# Fitting a nanobody to a DUF2203 family protein

The surface this nanobody covers on its target, a DUF2203 family protein from Acidimicrobiales, is largely helical. Acidic and hydrophobic side chains mingle along one stretch, bordered by a loop and by residues near the C-terminus.

Target sequence: MDSIGDIENVGMIEARHAKVTSTDKTTNLDVPVTGDLTLDEMEAVLLDSAIELGLYFSRITVLGTKQYPGNRHWHLKQGPGQRGCLDVTYWPAGPLMWISMRNYEPAWVHAYGSRLGSELKRRFA

Starting nanobody: QVQLVESGGGLVQAGGTLKLSCAASGSISYILAMAWYRQAPGKQRELVASILGTSFIKYADSVKGRFTISKDNAENTLYLRMNSLKPEDTAVYYCKARVLRRGGGYDYWGQGTQVTVSS

Predicted complex (target, then binder):
């Protein structure tokens, strides 16, 4: 637990040894979701939104915490030659969906995180 | 709220080609999936081909290599090009759309179009 700058995510505290500083934070942007989409359905919606923004899936995986069993987690990247990664998670059981952006990522990650959130909200309206 | 209208069915000789169309209209915010189903007399309705989102296509094994599904996203129109038709393809073909709306996905069906393949 960080008394002044720590992340409130207990699972991250357990992985805090070398290589991670207390100033490295993740911004999560919640995406309101309608509740009954399957993982595959949400992936299709997310892919359509990503294509509109010029992003692609670089990885499809599962978020490593036991808080969200049955989640799917996507890494989205801008075109070739750009560093940075925009992360998205969907947990159908909530349902919950959110976009994760680490504070040290390039400015495009934060800008496109906001744009992706807006695009997804439009599709769920 | 959403209407699906199929067209392009008819009578054709075995080995022939038909192209089915399904035009979607009405209050459409986002089409999550579109598909073709078919039902022969006395049989259960079965999936022929589907598109999920804009990118994920599936075919029934019985039509792979002969049928091609496609979609015009600007016109919300689904197509099925059917080549090398066989008498076993004789059925009413139905268009289905799953539309994303507030509160989840809603399914809509067309009226069907008859395809008859003579030997």
């Amino acid at each position: 637990m960080d008394s002044i700058g720590d992340i409130e995510n207990v699972g991250m505290i357990e992985a805090r040894h070398a290589k991670v500083t207390s100033t490295d934070k993740t911004t999560n942007l919640d995406v309101p979701v309608t509740g009954d989409l399957t993982l595959d359905e949400m992936e299709a919606v997310l892919l359509d939104s990503a294509i509109e923004l010029g992003l692609y899936f670089s990885r499809i995986t599962v978020l490593g915490t036991k808080q969200y069993p049955g989640n799917r987690h996507w890494h989205l990247k801008q075109g070739p030659g750009q560093r940075g990664c925009l992360d998205v998670t969907y947990w159908p059981a909530g349902p919950l969906m959110w976009i994760s952006m680490r504070n040290y990522e390039p400015a495009w990650v934060h800008a496109y995180g906001s744009r992706l959130g807006s695009e997804l909200k439009r599709r769920f309206a | 709220q959403v209407q699906l209208v199929e067209s392009g069915g008819g009578l054709v000789q075995a080995g022939g080609t038909l192209k089915l169309s399904c035009a979607a209209s009405g209050s459409i915010s986002y089409i999550l999936a579109m598909a073709w189903y078919r039902q022969a007399p006395g049989k259960q309705r079965e999936l022929v081909a589907s598109i999920l989102g804009t990118s994920f296509i599936k075919y029934a094994d019985s039509v792979k290599g002969r049928f091609t599904i496609s979609k015009d996203n600007a016109e919300n129109t689904l197509y099925l090009r059917m080549n090398s038709l066989k008498p076993e393809d004789t059925a009413v073909y139905y268009c289905k759309a799953r539309v994303l709306r507030r509160g989840g996905g809603y399914d809509y069906w067309g009226q069907g179009t008859q395809v008859t393949v003579s030997s």

All structures and outcomes here are computed, not measured, with each verdict resting on how a predicted interface scores. Numbering runs sequentially along each chain and follows no antibody convention. Each trial alters the incumbent, the best design so far, and changes carry forward only when they yield a new incumbent.

## CDR3 and CDR2 on the target surface

Trial 1. What does Tyr106Ser do in the binder's CDR3 loop?

Prediction: It scores about level with the incumbent. Neither side chain holds a steady target contact, which may explain the indifference, although the pose shifts.

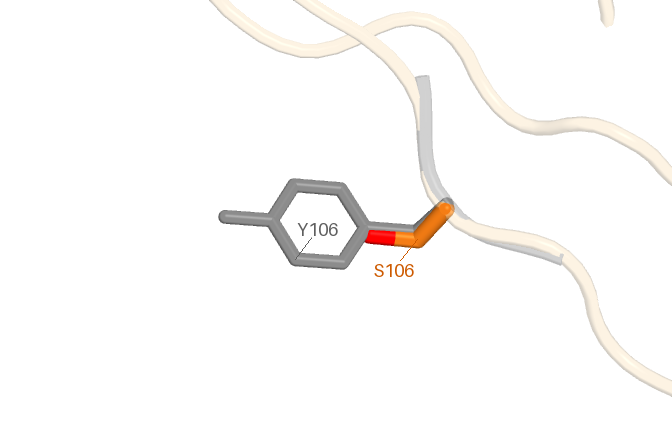
Tyr106Ser, with the old binder overlaid on the new pose; old side chains are gray, new ones orange and target residues blue, though none is near enough here. In every panel, a dashed line is a polar contact in that particular model; some don't hold up in repeat predictions, and the text doesn't count them.

Trial 2. How does Leu52Arg + Thr54His + Phe56Trp fare in CDR2?

Prediction: It scores far below the incumbent. Originally, Leu52 rests against target Asp40, Glu41 and Ala44, Thr54 hydrogen-bonds to target Asp48, and Phe56 covers target Ala44 and Leu47. The variant cannot be placed reliably. Larger side chains may crowd the helix, but no single change can be blamed.

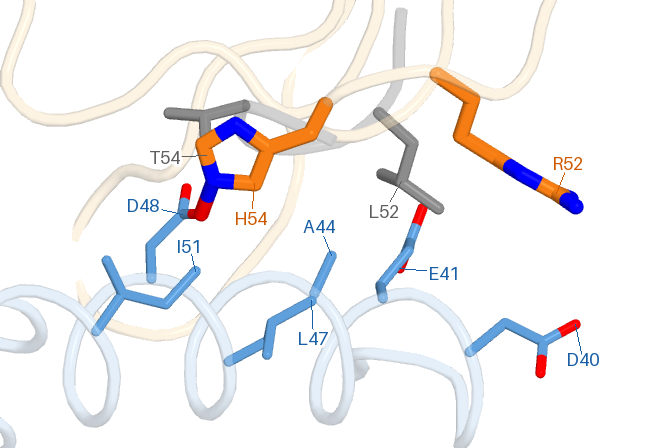
Leu52Arg + Thr54His near target Asp40, Glu41, Ala44 and Asp48.

Trial 3. What follows from Gly104His in CDR3?

Prediction: The design roughly ties with the incumbent. Glycine grazes target Thr34 and Asp36, whereas histidine meets target Tyr56 in a different pose, with no net benefit.

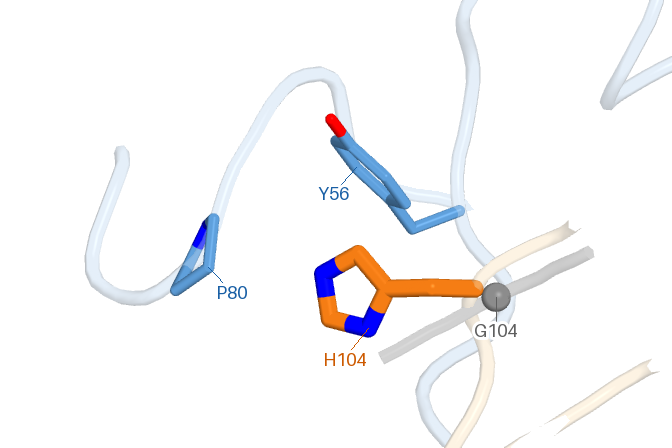
Gly104His with target Tyr56 and Pro80, the old binder overlaid on the new pose.

Trial 4. What about Leu100Asp, also in CDR3?

Prediction: This scores far below the incumbent. Leucine nestles against target Leu37 and Phe124, and with aspartate no dependable pose emerges. A carboxylate probably pays heavily for shedding water beside these hydrophobic residues.

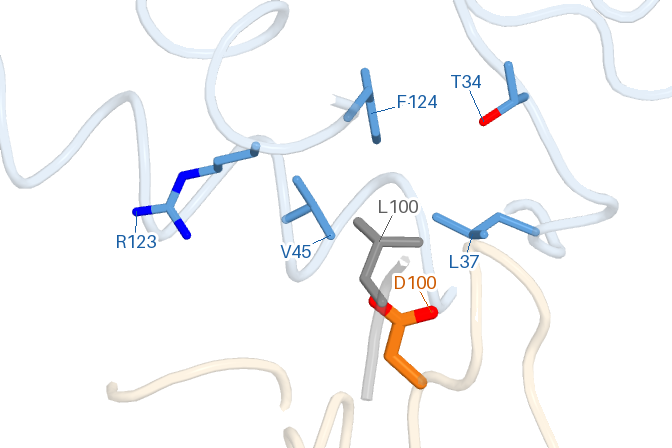
Leu100Asp near target Leu37, Val45 and Phe124.

## The helix face around target Asp48

Trial 5. How does Ser55Tyr in CDR2 compare?

Prediction: It scores above the incumbent and takes its place. Serine only brushes target Leu47 and Ile51, while tyrosine packs against both. The ring likely helps by covering hydrophobic surface that serine leaves exposed.

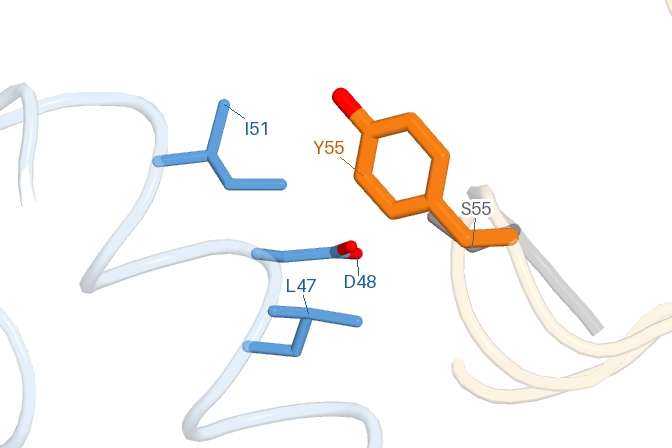
Ser55Tyr beside target Leu47, Asp48 and Ile51.

Trial 6. With Tyr55 carried forward, what does Tyr30Trp + Thr54Gln + Gly103Phe do?

Prediction: The combination scores far below the incumbent. In CDR1, Trp30 lies against target Val45 and Arg123 but lacks tyrosine's hydrogen bond to target Asp48. Gln54 touches that aspartate without threonine's hydrogen bonds, and position 103 stays peripheral. Lost bonding to Asp48 is a plausible cause, though the changes are not separated.

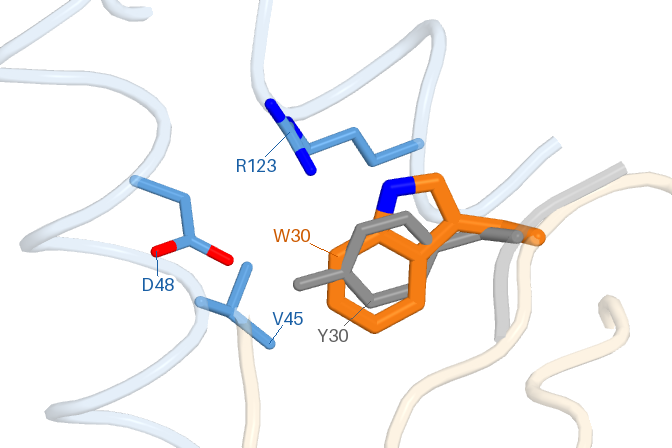
Tyr30Trp with target Val45, Asp48 and Arg123, the old binder overlaid on the new pose.

Trial 7. What happens with Thr54Val alone?

Prediction: It scores far below the incumbent. Valine keeps the backbone hydrogen bond to target Asp48, but the side-chain bond gives way to simple packing. Since valine is nearly threonine's shape, with a methyl replacing the hydroxyl, that hydroxyl appears to matter greatly.

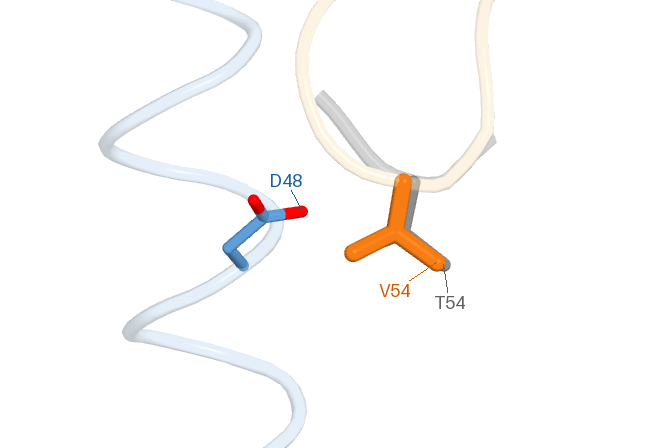
Thr54Val beside target Asp48.

## The target's loop, C-terminus and acidic edge

Trial 8. Where does Leu100Met land?

Prediction: It scores about the same as the incumbent and is not kept. Methionine preserves the packing against target Leu37 and Phe124, as suits a flexible hydrophobic chain. A new hydrogen bond from binder Ser29 to the backbone of target Ala125 brings no evident advantage.

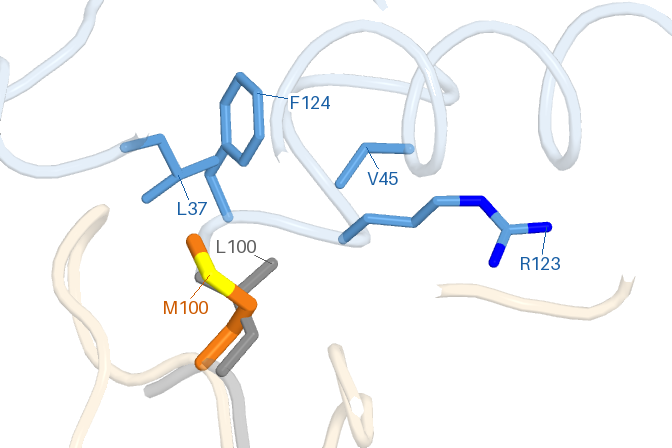
Leu100Met among target Leu37, Val45, Arg123 and Phe124.

Trial 9. What comes of Phe56Arg + Arg102Met + Gly103Ala?

Prediction: The variant scores far below the incumbent. Position 56 trades packing on target Glu43, Ala44 and Leu47 for salt bridges to Asp40 and Glu43, while approaching the target's like-charged Arg72. Met102 loses a backbone hydrogen bond to target Ala125, although Ala103 gains backbone bonds to target Thr34 and Phe124.

Elsewhere, binder Thr54 loses its backbone bond to target Asp48, and binder Tyr55 leaves target Ile51. The new polar contacts apparently cannot repay these losses, though each change's share is unknown.

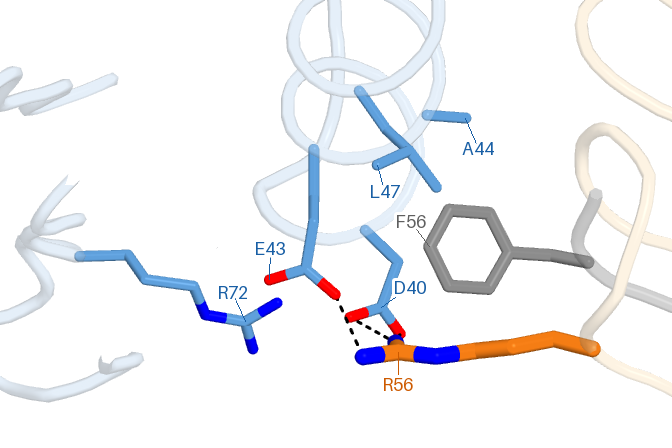
Phe56Arg with target Asp40, Glu43, Ala44, Leu47 and Arg72.

Trial 10. How does Tyr30Trp + Leu100Met + Gly105Ala fare?

Prediction: It scores above the incumbent, and all three changes carry forward. Trp30 gives up the hydrogen bond to target Asp48 but spreads across Val45, Arg123 and Phe124, bonding to the Arg123 backbone. Met100 keeps leucine's partners, and Ala105 settles against target Gly35. Binder Leu32 gains contact with target Leu37, while binder Arg98 loses a salt bridge to target Asp36.

Because Leu100Met alone is neutral, the gain may come from Trp30, Ala105 or the combination. The result also suggests that tryptophan alone does not explain trial 6.

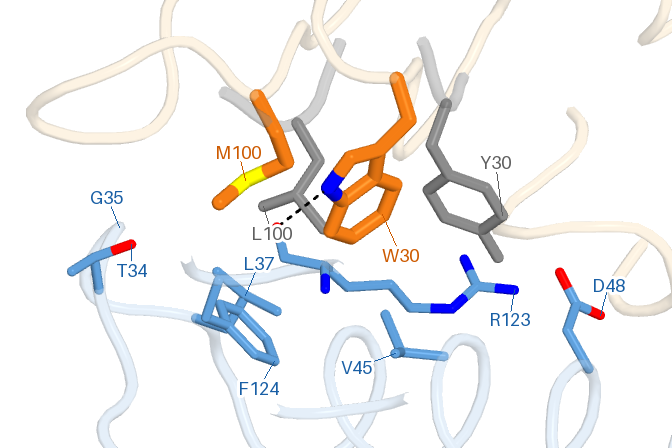
Tyr30Trp + Leu100Met near target Leu37, Val45, Arg123 and Phe124.

## Around target Leu37, Glu41 and Ala44

Trial 11. What is the effect of Leu32Ser + Leu52Ile + Phe56Arg?

Prediction: It scores far below the incumbent, with no trustworthy pose. In the incumbent, CDR1's Leu32 touches target Leu37 and Glu41, while Leu52 and Phe56 flank target Ala44. Shrinking, reshaping and charging these binder side chains together probably disrupts their packing.

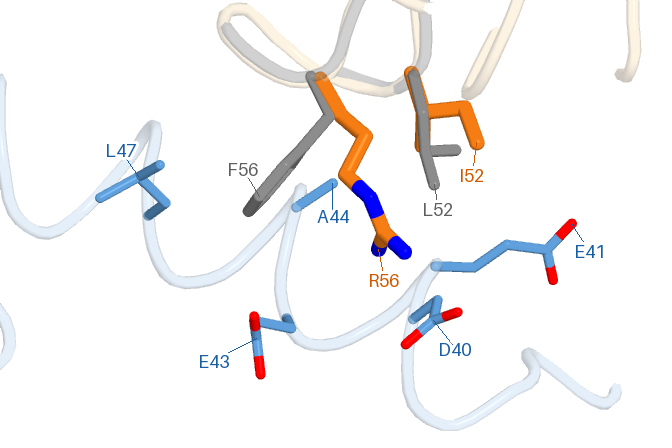
Leu52Ile + Phe56Arg overlaid on the earlier pose, near target Asp40, Glu41, Glu43, Ala44 and Leu47.

Trial 12. And Leu32Glu + Thr54Asn + Gly104Asn?

Prediction: This also scores far below the incumbent, and its placement is uncertain. Glu32 would put negative charge beside target Glu41, and Asn54 may not reproduce threonine's bonds to target Asp48. Gly104 has only a glancing contact with target Gly35 to lose.

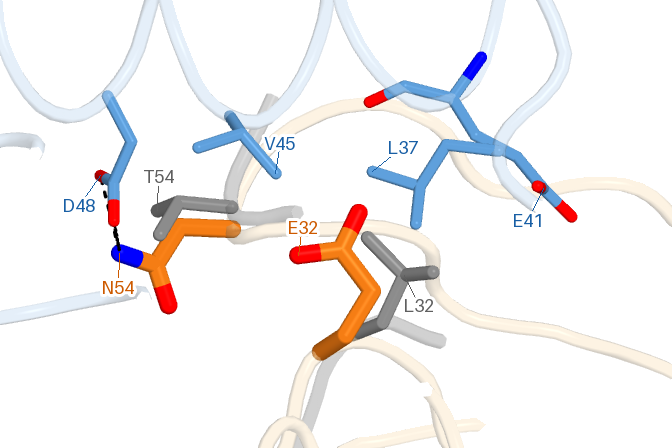
Leu32Glu + Thr54Asn near target Leu37, Glu41, Val45 and Asp48.

Trial 13. Where does Gly53Phe + Phe56Ile + Met100Phe stand?

Prediction: The design scores far below the incumbent and finds no convincing pose. CDR2's Gly53 skims target Ala44 and Asp48, where a ring may not fit. The other changes reshape established packing, including that on target Leu47 and Phe124, so the cause remains unresolved.

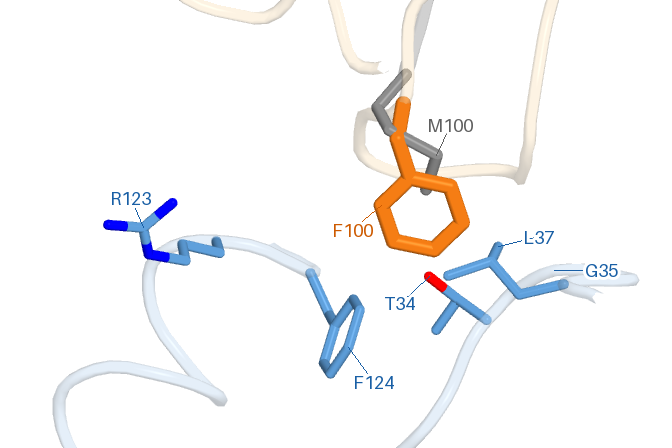
Met100Phe near target Leu37, Arg123 and Phe124.

Trial 14. What does Gly53Tyr do by itself?

Prediction: It scores far below the incumbent. Tyrosine makes contacts glycine cannot, packing against target Ala44, Leu47 and Asp48 and hydrogen-bonding to the last. However, the pose shifts, separating binder Trp30 from target Arg123 and binder Leu32 from target Leu37. The added bulk seems to gain local contacts at the expense of the wider fit.

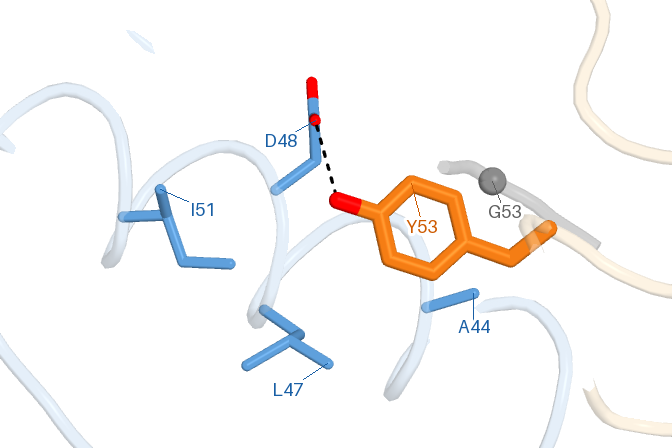
Gly53Tyr beside target Ala44, Leu47, Asp48 and Ile51.

Trial 15. How does Leu32Phe compare?

Prediction: Phenylalanine scores far below the incumbent's leucine. Both contact target Leu37 and Glu41, but binder Trp30 now loses its bond to the target's Arg123 backbone, and binder Leu52 and Tyr55 lose packing on target Ala44 and Asp48, respectively. The larger ring may act as a wedge.

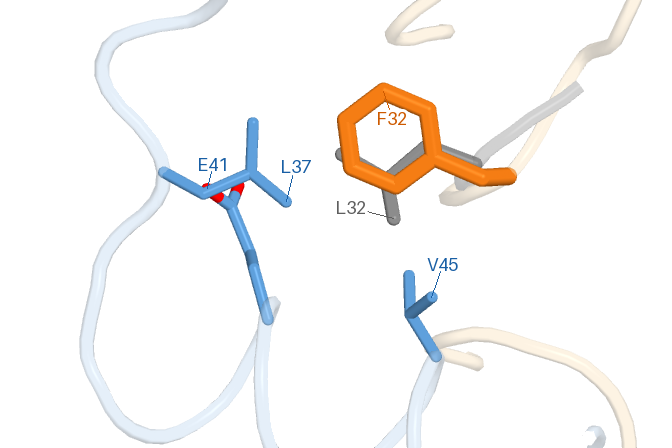
Leu32Phe beside target Leu37, Glu41 and Val45.

## From target Arg123 across to Ile51

Trial 16. What results from Trp30Tyr + Tyr55Ser + Met100Ile?

Prediction: It scores below the incumbent. Tyr30 regains its hydrogen bond to target Asp48 but gives up Phe124 and the Arg123 backbone bond. Ser55 scarcely reaches target Leu47 and Ile51, and Ile100 retains target Phe124 but not Leu37. Reduced hydrophobic coverage is the likely cost, consistent with trial 5.

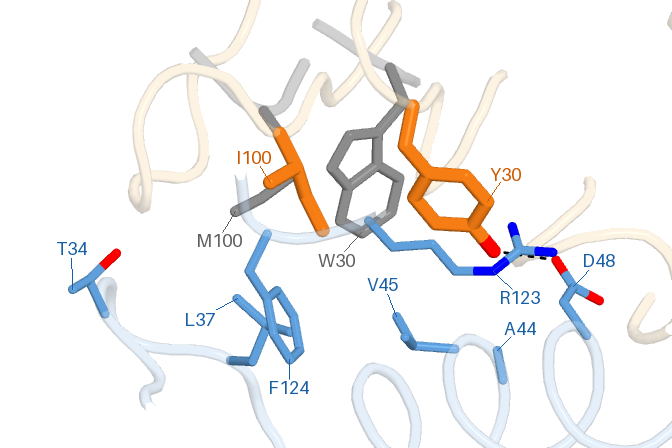
Trp30Tyr + Met100Ile near target Leu37, Asp48, Arg123 and Phe124.

Trial 17. What about Trp30Tyr + Leu32Trp + Ala105Val?

Prediction: This set scores far below the incumbent and cannot be positioned with confidence. The replaced residues contact target Phe124, Leu37 and Gly35, respectively. Crowding by Trp32 would fit the Leu32Phe result, though the other changes may contribute.

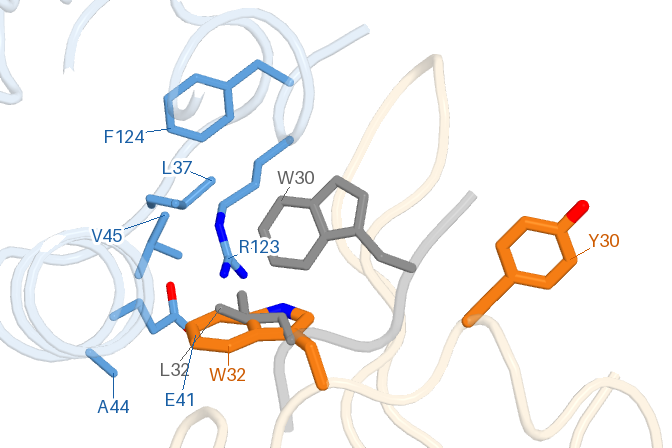
Trp30Tyr + Leu32Trp near target Leu37, Glu41, Val45 and Arg123.

Trial 18. How does Gly53Tyr + Tyr55Phe + Phe56Thr turn out?

Prediction: It scores far below the incumbent, without a reliable pose. Gly53Tyr is already costly alone, and Thr56 removes a ring from target Glu43, Ala44 and Leu47. Whether binder Tyr55 needs its hydroxyl remains open.

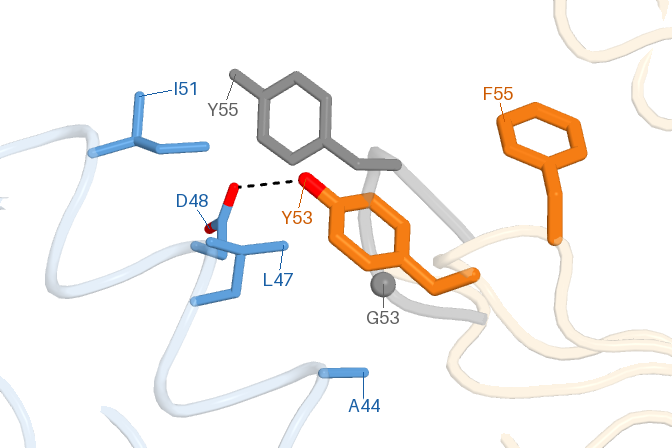
Gly53Tyr + Tyr55Phe near target Ala44, Leu47, Asp48 and Ile51.

## The whole interface

The best design comes from trial 10 and carries Tyr30Trp + Ser55Tyr + Leu100Met + Gly105Ala. It scores far above the start, and its predicted interface is moderately confident.

Final nanobody: QVQLVESGGGLVQAGGTLKLSCAASGSISWILAMAWYRQAPGKQRELVASILGTYFIKYADSVKGRFTISKDNAENTLYLRMNSLKPEDTAVYYCKARVMRRGGAYDYWGQGTQVTVSS

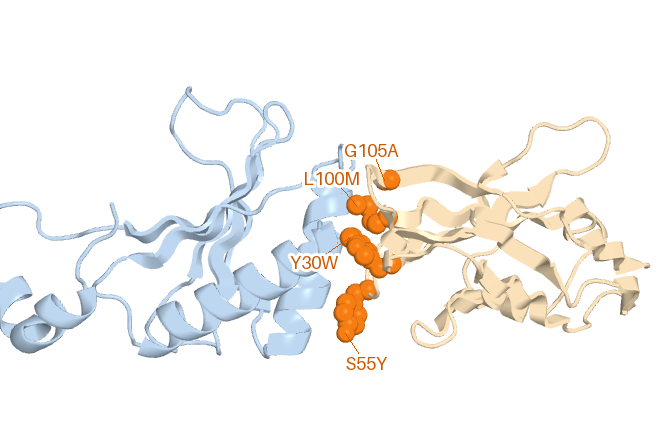
The final complex, with the target pale blue, the binder pale orange and side chains that differ from the start as orange spheres.

The predictions favor hydrophobic coverage around well-placed polar contacts. In the binder's CDR2, that means threonine at 54 to bond with target Asp48, tyrosine at 55 over target Leu47 and Ile51, and retaining Leu52 and Phe56 around target Ala44. Position 100 suits leucine or methionine against target Leu37 and Phe124, and position 32 suits leucine. Trp30 and Ala105 are favored only as part of a combination. Binder Arg98 forms a salt bridge with target Glu41, though no trial varies it.

The predictions disfavor a ring at binder position 53 or 32, aspartate at 100 and loss of the Thr54 hydroxyl. Combinations that put arginine at 52 or 56 also fare poorly, so even beside acidic target residues, keeping close packing looks preferable to trading it for complementary charge.